# Reading a binder for the BraG-3 ATPase, one mutation at a time

The target is BraG-3 from Archaeoglobi, the ATP-binding protein of a branched-chain amino acid transporter. The binder, a 90-residue helical minibinder, covers a surface with two characters. In the middle is a greasy patch, where the target's M51, P72, F76 and L82 lie near I101 and A102. Around it are charged residues, mostly positive: K48, K71, R77, R88, K91 and K92, with E74 and E97 as negative exceptions.

Everything below is computed, not measured: both the structures and the verdicts come from a model and how it scores the interface. Whether any of these designs binds in reality is unknown.

Target sequence: MESLLKAENISVKLNGREILKKVTCWVERREIMLVLGPNGSGKSTLLKAMMGVVEHEGRVFLDGEDVTALKPSERFRLGLTLAPERLRVAKKLTVEENLAIAGDVERAFELFPELRPLANKRAGKLSGGERQMVVLARAFISNPKYLLLDEPFQGLFREVRGRVVELIHEASKKSGVVVVTHDEINEVFPMSEKTCVLVGGKAIYFGEGDGAEKLVKEMFM

Starting binder sequence: SLYKKVEEGKDGILALFDNKSKEELRESHYGFGMFLENNPRSEKKFKKYVLALADDLKIPQKNKDKIDDAVKDLFKPVRALVKELEKAAN

Predicted starting complex, target first:
Amino acid sequence: MESLLKAENISVKLNGREILKKVTCWVERREIMLVLGPNGSGKSTLLKAMMGVVEHEGRVFLDGEDVTALKPSERFRLGLTLAPERLRVAKKLTVEENLAIAGDVERAFELFPELRPLANKRAGKLSGGERQMVVLARAFISNPKYLLLDEPFQGLFREVRGRVVELIHEASKKSGVVVVTHDEINEVFPMSEKTCVLVGGKAIYFGEGDGAEKLVKEMFM
Amino acid sequence: SLYKKVEEGKDGILALFDNKSKEELRESHYGFGMFLENNPRSEKKFKKYVLALADDLKIPQKNKDKIDDAVKDLFKPVRALVKELEKAAN
């Protein structure tokens, strides 16, 4: 049995609208899957379905186990972590207290040194970029088997974006990583073993190799 | 099992939040699962964390007043198990 995270025939309706339409894709351990598509194509919804945050048809498999009926907390316990596009921090707790939710705070400061002088600052006082670094630090220090990143570059300055690209690469040495992004595609795509392209809730491409390259260059580069 | 009791206790705490707030907590905090997996014996810190989120999400005072007991109930089986394991370990 291969070690992989698989979405199988995932369909999602929200408020009567079909957001995803029988999407099948997977990522293996030690791989990166890049998920691309125009706004409104269902990219974030795919990650939320894999994490069990939204109701869906179809199945999700984690290392051969059908986790479709499991709650997000149970999938997290099994090694799946989502860094969502909009994270609710505990605004009245400090940065350090928010990071401690995910584990080793010193590790978080090593990944994002900019957070260290902010350790005792209330998280509600953070800038958008500072909050994004907290979101990402939480995800990386949880040390998951599979890491789902929803728009990880949004709100970050150029220098920090480059560091996040490096962190994605480093994470992929041990984990399967799924990246939903509109940014840094030129840096992430060459590292990606798999690509999924969503249009109108359907995977118009899922696979490895040369087929993705032409499509991605024409549509997203 | 203890695992099942922890999940039921989390549902009891989540029930104090409205549906929109539950959705945010499931997405951002996995219904408190991230905290509890990484900080399984930190009842006092968990209470502070839940109360802070309840404040941020503007939960009615009636529901906030129930948080202390809900957290105590969540940790009761955890405390009992830890106590039994300590006895077995001598």

In the starting design, the binder's helix 2 crosses the greasy patch, with Y30 and M34 against F76. Helix 1 sits near S73 and E74, and helix 3 runs along the loop from A90 to L93.

## N38->H with S42->D

Q: What happens when N38, near the end of helix 2, becomes histidine and S42, in the loop that follows, becomes aspartate?

A: The variant is far superior by the score and becomes the working design. N38 hydrogen-bonds to the backbone of the target's I101 and A102 and touches A102. H38 gives up those hydrogen bonds and lies against F76 and A102 instead. Residue 42 has no lasting contact in either form. Elsewhere, the binder's K22 pairs with E55 and E23 with K48, while E24 loses R88 and E27 loses K48 and P84. The histidine ring probably suits F76, but the two mutations came together, so the gain can't be assigned to either.

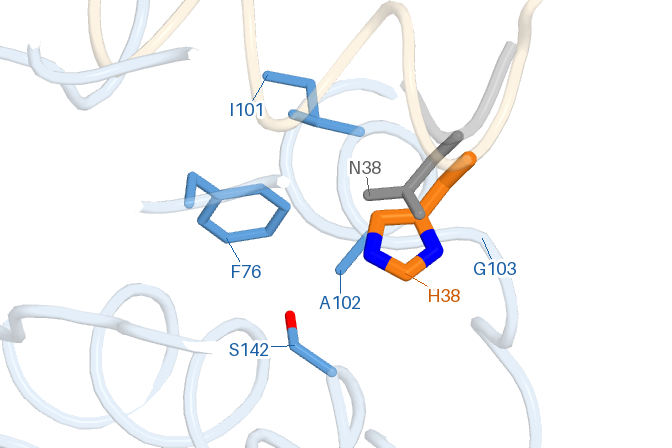
N38->H beside the target's F76, I101, A102, G103 and S142; the old side chain is gray, the new one orange and the target's residues blue. These views use one predicted model apiece and draw its polar contacts as dashes; the text goes by what most predictions agree on, which may be fewer bonds.

## G33->L with F35->S

Q: In the middle of helix 2, what do a leucine at G33 and a serine at F35 do?

A: The variant is far inferior in silico, and the working design stays. G33 makes only slight contact with S73 and F76, while F35 rests on I101. With both changed, the model no longer places the binder with confidence. A small polar serine is likely a poor replacement for phenylalanine against greasy I101, though the leucine may share the blame.

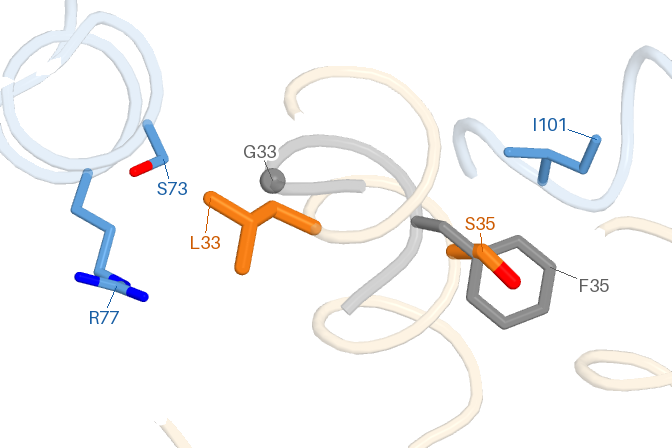
F35->S and G33->L, with the target's S73, R77 and I101.

## E23->P with E27->P

Q: E23 and E27 sit one turn apart on helix 2. How does the design fare with proline at both?

A: It is predicted to bind far more weakly, so the working design is unchanged. E23 pairs with K48 and touches V53 and V54, and E27 lies against V53 and R86. The variant has no reliable predicted placement. Proline disrupts helices, which is the likely reason, although the two positions aren't separated here.

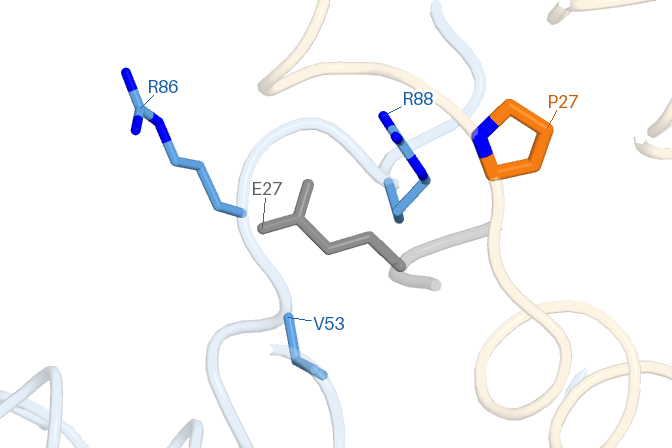
E27->P laid onto the earlier design's pose, with the target's V53, R86 and R88.

## E27->Y

Q: What if E27 on helix 2 becomes tyrosine instead?

A: This variant outperforms the working design in silico, by a clear margin, and replaces it. E27 touches V53 and R86; Y27 covers V53, P84 and R88. The binder's E24 also regains its salt bridge with R88, while Y30 loses contact with P72 and E85. The larger aromatic side chain plausibly makes better use of this mixed surface than a glutamate does.

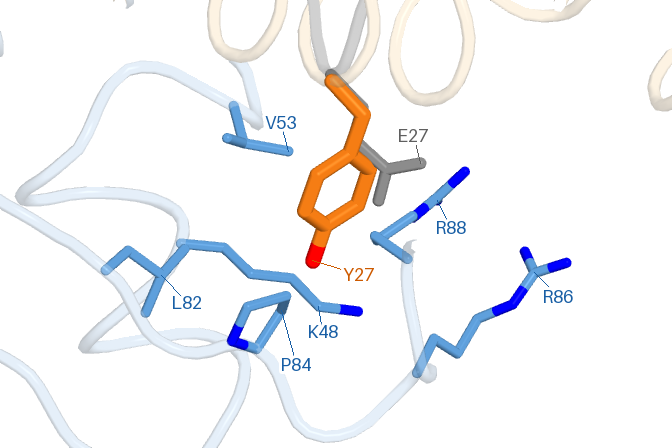
E27->Y, with the target's K48, V53, L82, P84, R86 and R88.

## E37->D with A52->D

Q: How does the design respond to aspartate at both E37, late in helix 2, and A52, on helix 3?

A: It scores far worse, and the working design is kept. Residue 37 touches F76 before and after. A52 rests on L93, whereas D52 moves to A90 and K92 and hydrogen-bonds to the backbone of K91 and K92. The binder's Y3 gains a hydrogen bond to E74 and D56 a salt bridge with K91, while Y27 loses R88, H29 loses P72 and M34 loses R138. These mixed changes don't explain so large a drop, and the two mutations can't be told apart.

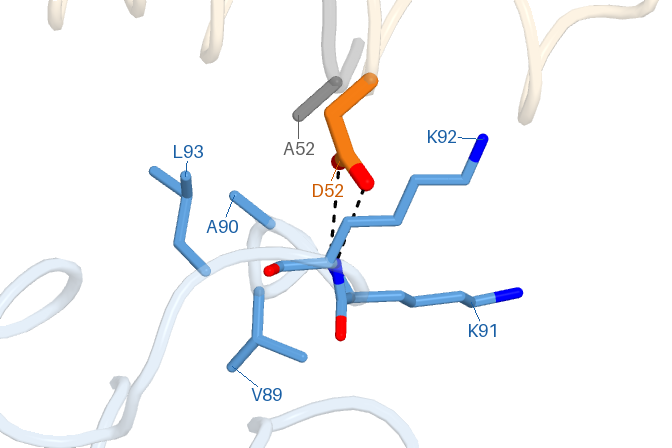
A52->D, with the target's V89, A90, K91, K92 and L93.

## D11->N with H29->N

Q: What do two asparagines do, one at D11 on helix 1 and one at H29 on helix 2?

A: Predicted binding is plainly strengthened, and this becomes the working design. D11 forms a salt bridge with K71, while N11 has only marginal contact with it. H29 lies against K71, P72 and S73 and hydrogen-bonds to S73, at both its side chain and its backbone. N29 keeps both hydrogen bonds but not the broader contact. Nearby, the binder's E7 now meets K71 and Y30 regains P72. The smaller asparagine at 29 may leave its neighbors more room, but the pair shares the credit.

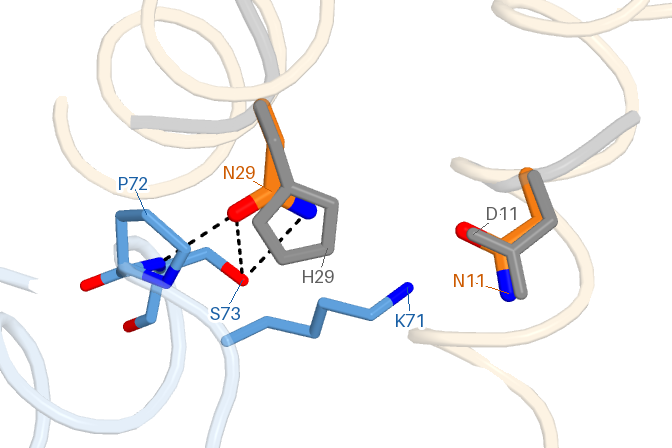
H29->N and D11->N, with the target's K71, P72 and S73.

## E23->I

Q: Does isoleucine suit position 23 on helix 2, close to the target's K48?

A: By the score it is far inferior, so the working design stands. E23 holds a salt bridge with K48 and touches V53 and V54, and with I23 the model loses confidence in the whole placement. Isoleucine could in principle suit the two valines, but it has nothing polar to offer K48, which is the likelier problem.

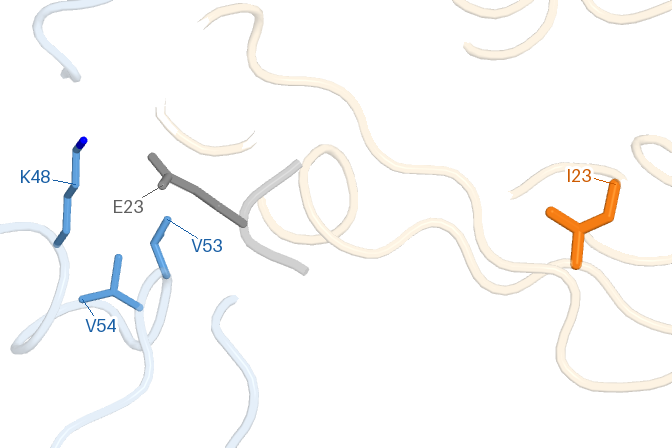
E23->I laid onto the earlier design's pose, with the target's K48, V53 and V54.

## E7->H with F35->R

Q: What follows from histidine at E7 on helix 1, together with arginine at F35 on helix 2?

A: The variant falls far behind in silico, and the working design remains. E7 touches K71 and E74 and hydrogen-bonds to S73, despite sharing a negative charge with E74. F35 rests on I101. Neither new side chain has a dependable predicted position. A charged arginine is probably a poor match for I101, but the histidine could matter too.

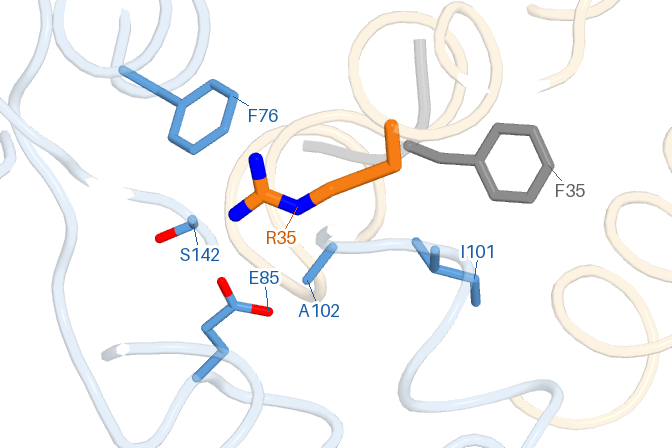
F35->R, with the target's F76, E85, I101, A102 and S142.

## E23->Q with L53->I

Q: What changes when E23 becomes glutamine and L53, on helix 3, becomes isoleucine?

A: Very little: the score is about level, and the working design is retained. Q23 loses the salt bridge with K48 but still touches V53 and V54. L53 has no lasting contact, while I53 reaches A90. The binder's M34 loses R138. Glutamine's polarity may be enough beside K48, or the new contact at A90 may offset the loss.

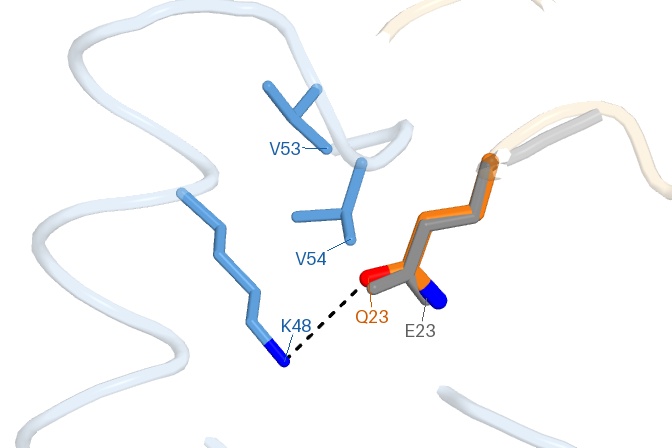
E23->Q from the paired variant, with the target's K48, V53 and V54.

## E23->R with E24->Q

Q: What if neighboring E23 and E24, early in helix 2, become arginine and glutamine?

A: This variant underperforms in silico, and the working design holds. R23 puts a positive charge close to the already positive K48 and keeps only V54 of the two valines. Q24 swaps a salt bridge with R88 for a hydrogen bond. The binder's H38 also loses G103. Repulsion between R23 and K48 is a reasonable explanation, though the change at 24 may contribute.

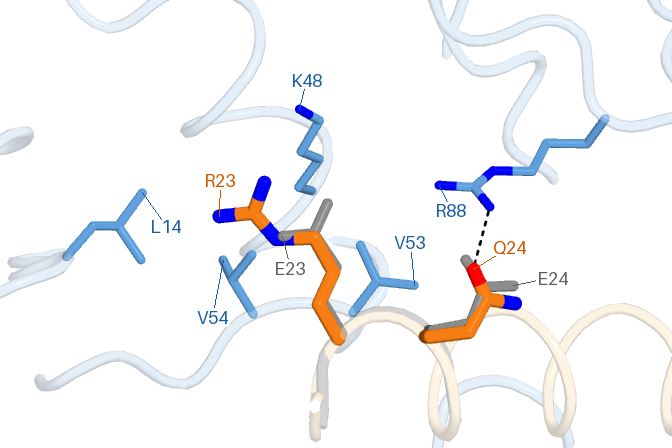
E23->R and E24->Q, with the target's L14, K48, V53, V54 and R88.

## N29->H

Q: With N11 kept, what does returning position 29 to histidine do?

A: It is predicted to weaken binding, and N29 stays in the working design. H29 regains contact with K71, P72 and S73 and still hydrogen-bonds to the backbone of S73, but it loses the bond to that serine's side chain. The binder's E7 loses its contact with K71 and its hydrogen bond to S73. As the only mutation here, this shows that asparagine is favored at 29 in this setting, perhaps because the bulkier histidine crowds E7.

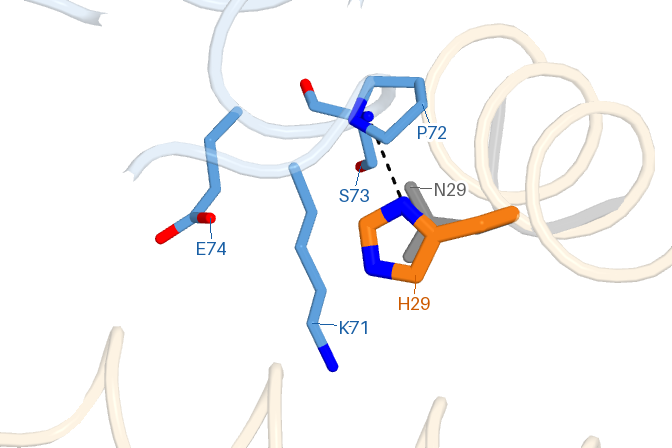
N29->H, with the target's K71, P72, S73 and E74.

## E23->Q

Q: How does glutamine at 23 score on its own?

A: It is on a par with the working design, which stays as it is. Q23 gives up the salt bridge with K48 and keeps V53 and V54. The model therefore seems to put little value on that salt bridge, provided the side chain stays polar and similar in size.

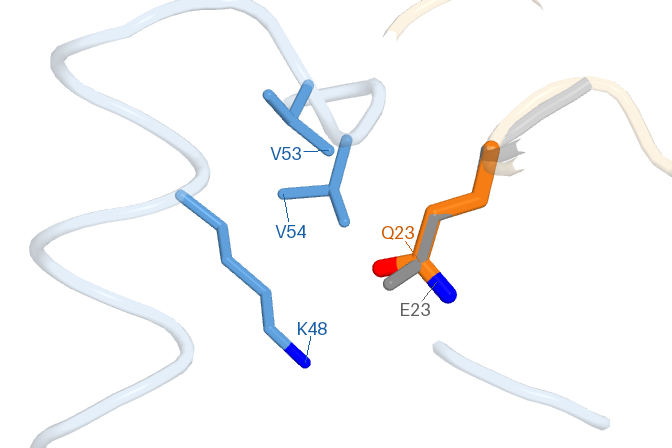
E23->Q as a single mutation, with the target's K48, V53 and V54.

## N39->S

Q: N39 sits in the loop just after helix 2. What does a shorter serine do there?

A: The score hardly moves, and the working design is kept. N39 hydrogen-bonds to the backbone of A100 and I101, while S39 only grazes A100. The binder's H38 gains a hydrogen bond to the backbone of G103 but loses F76, E7 loses K71 and M34 loses R138. The new bond may compensate in part, but the contacts alone don't show why the result is so even.

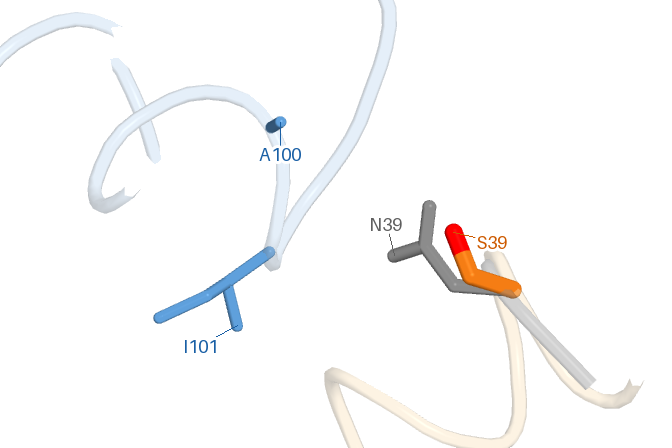
N39->S, with the target's A100 and I101.

## E7->Y with H38->W

Q: How do two larger aromatics fare, tyrosine at E7 on helix 1 and tryptophan at H38 on helix 2?

A: They are far inferior by the score, and the working design stays. W38 keeps all of H38's contacts, with F76, A102, G103 and S142, and adds a hydrogen bond to the backbone of A102. Y7 keeps only contact with S73, losing K71, E74 and the hydrogen bond. The binder's K10 also loses S73, and M34 loses R138. The losses gather around helix 1, so the missing negative charge near K71 is a suspect, but tryptophan isn't cleared.

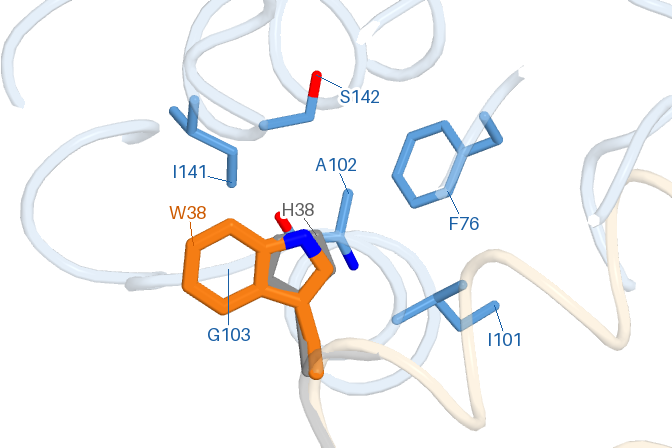
H38->W, with the target's F76, I101, A102, G103, I141 and S142.

## H38->F

Q: Does position 38 need histidine, or will phenylalanine do?

A: The two are nearly equal in silico, so the working design is unchanged. F38 touches the same four target residues, F76, A102, G103 and S142, and the only loss is M34's contact with R138. An aromatic ring of this size seems to be enough, with no clear need for histidine's polar nitrogens.

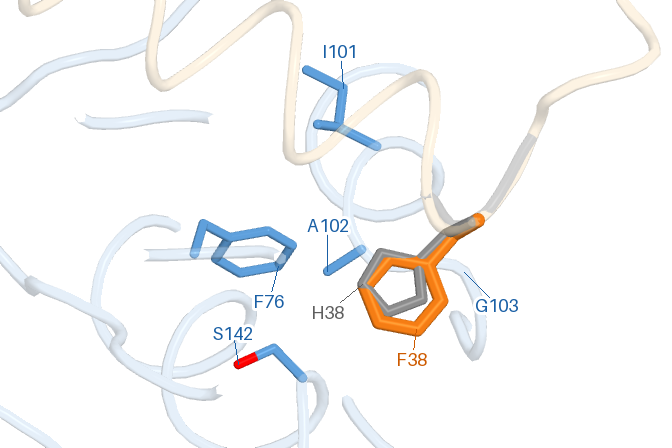
H38->F, with the target's F76, I101, A102, G103 and S142.

## E37->Y with L53->M

Q: What do tyrosine at E37 on helix 2 and methionine at L53 on helix 3 bring?

A: No real change by the score, and the working design remains. E37 touches F76, and Y37 extends to R77. M53 reaches A90, where L53 has no lasting contact. M34 again loses R138. The larger side chains add contact, but the model gives the pair no net credit for it.

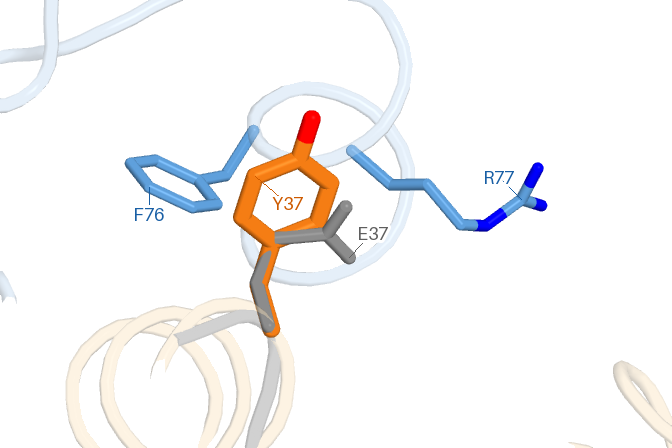
E37->Y, with the target's F76 and R77.

## Y3->S with Y30->G

Q: What happens when two tyrosines shrink, Y3 on helix 1 to serine and Y30 on helix 2 to glycine?

A: Predicted binding is weakened severely, and the working design is kept. Y3 lies against R77. Y30 covers M51, P72, F76 and L82 and hydrogen-bonds to the backbone of L82. Without both, the model finds no trustworthy placement. Glycine has no side chain to fill the greasy patch, which probably accounts for much of the loss, though Y3 changed as well.

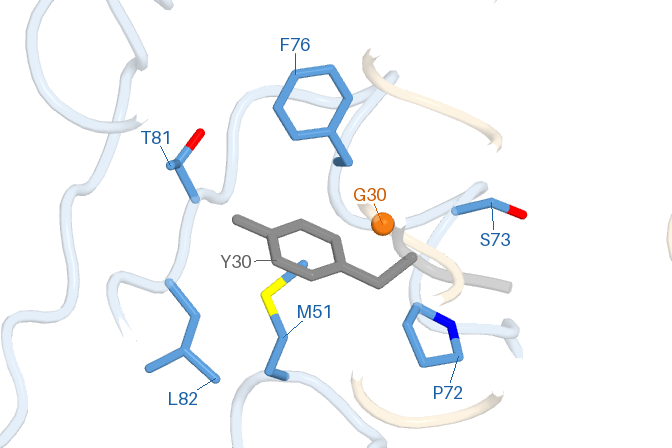
Y30->G laid onto the earlier design's pose, with the target's M51, P72, S73, F76, T81 and L82.

## N11->E

Q: Does a negative charge at position 11 on helix 1 help, given K71 nearby?

A: It leaves the score about where it was, and N11 stays. E11 touches K71 and forms a salt bridge with it, where N11 makes only marginal contact. Opposite charges do pair up here, but the model sees no net benefit.

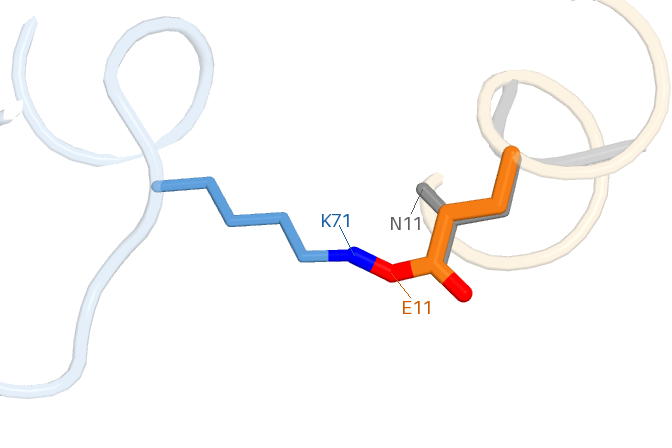
N11->E, with the target's K71.

## The best design

The best design overall carries N38->H, S42->D, E27->Y, D11->N and H29->N, and is far superior to the starting design by the score.

Final binder sequence: SLYKKVEEGKNGILALFDNKSKEELRYSNYGFGMFLEHNPRDEKKFKKYVLALADDLKIPQKNKDKIDDAVKDLFKPVRALVKELEKAAN

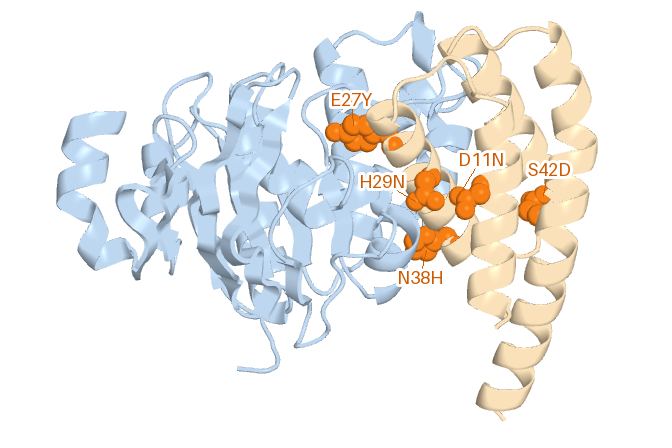
The whole final complex, with the target pale blue, the binder pale orange and the side chains that differ from the start shown as orange spheres.

## What this target wants from a binder

The predictions favor a helix that lays large, partly greasy side chains across the central patch. Y30 covers M51, P72, F76 and L82, and F35 rests on I101. Every variant that shrinks either one, or puts a charge at 35, fares far worse, though always alongside a second mutation. Position 38 favors a medium-sized aromatic ring against F76 and A102, with histidine and phenylalanine about equal. Tryptophan remains doubtful, having been seen only with E7->Y.

At the edges, the choice depends on the neighbor. Tyrosine is favored over glutamate at 27, against V53, P84 and R88. Asparagine is favored over histidine at 29, beside S73. Position 23, facing K48, accepts glutamate or glutamine, while isoleucine is strongly disfavored and arginine looks unfavorable, though it was seen only with E24->Q. E7 is probably best left alone, since both variants that change it do badly, each with a partner mutation.

Extra salt bridges aren't a reliable route to a better score: one with K71 from position 11 adds nothing, and the one with K48 from position 23 can go at no clear cost. The predictions also advise against prolines in the middle of helix 2, and urge caution with aspartate at 52, near L93, where the evidence is tied up with E37->D.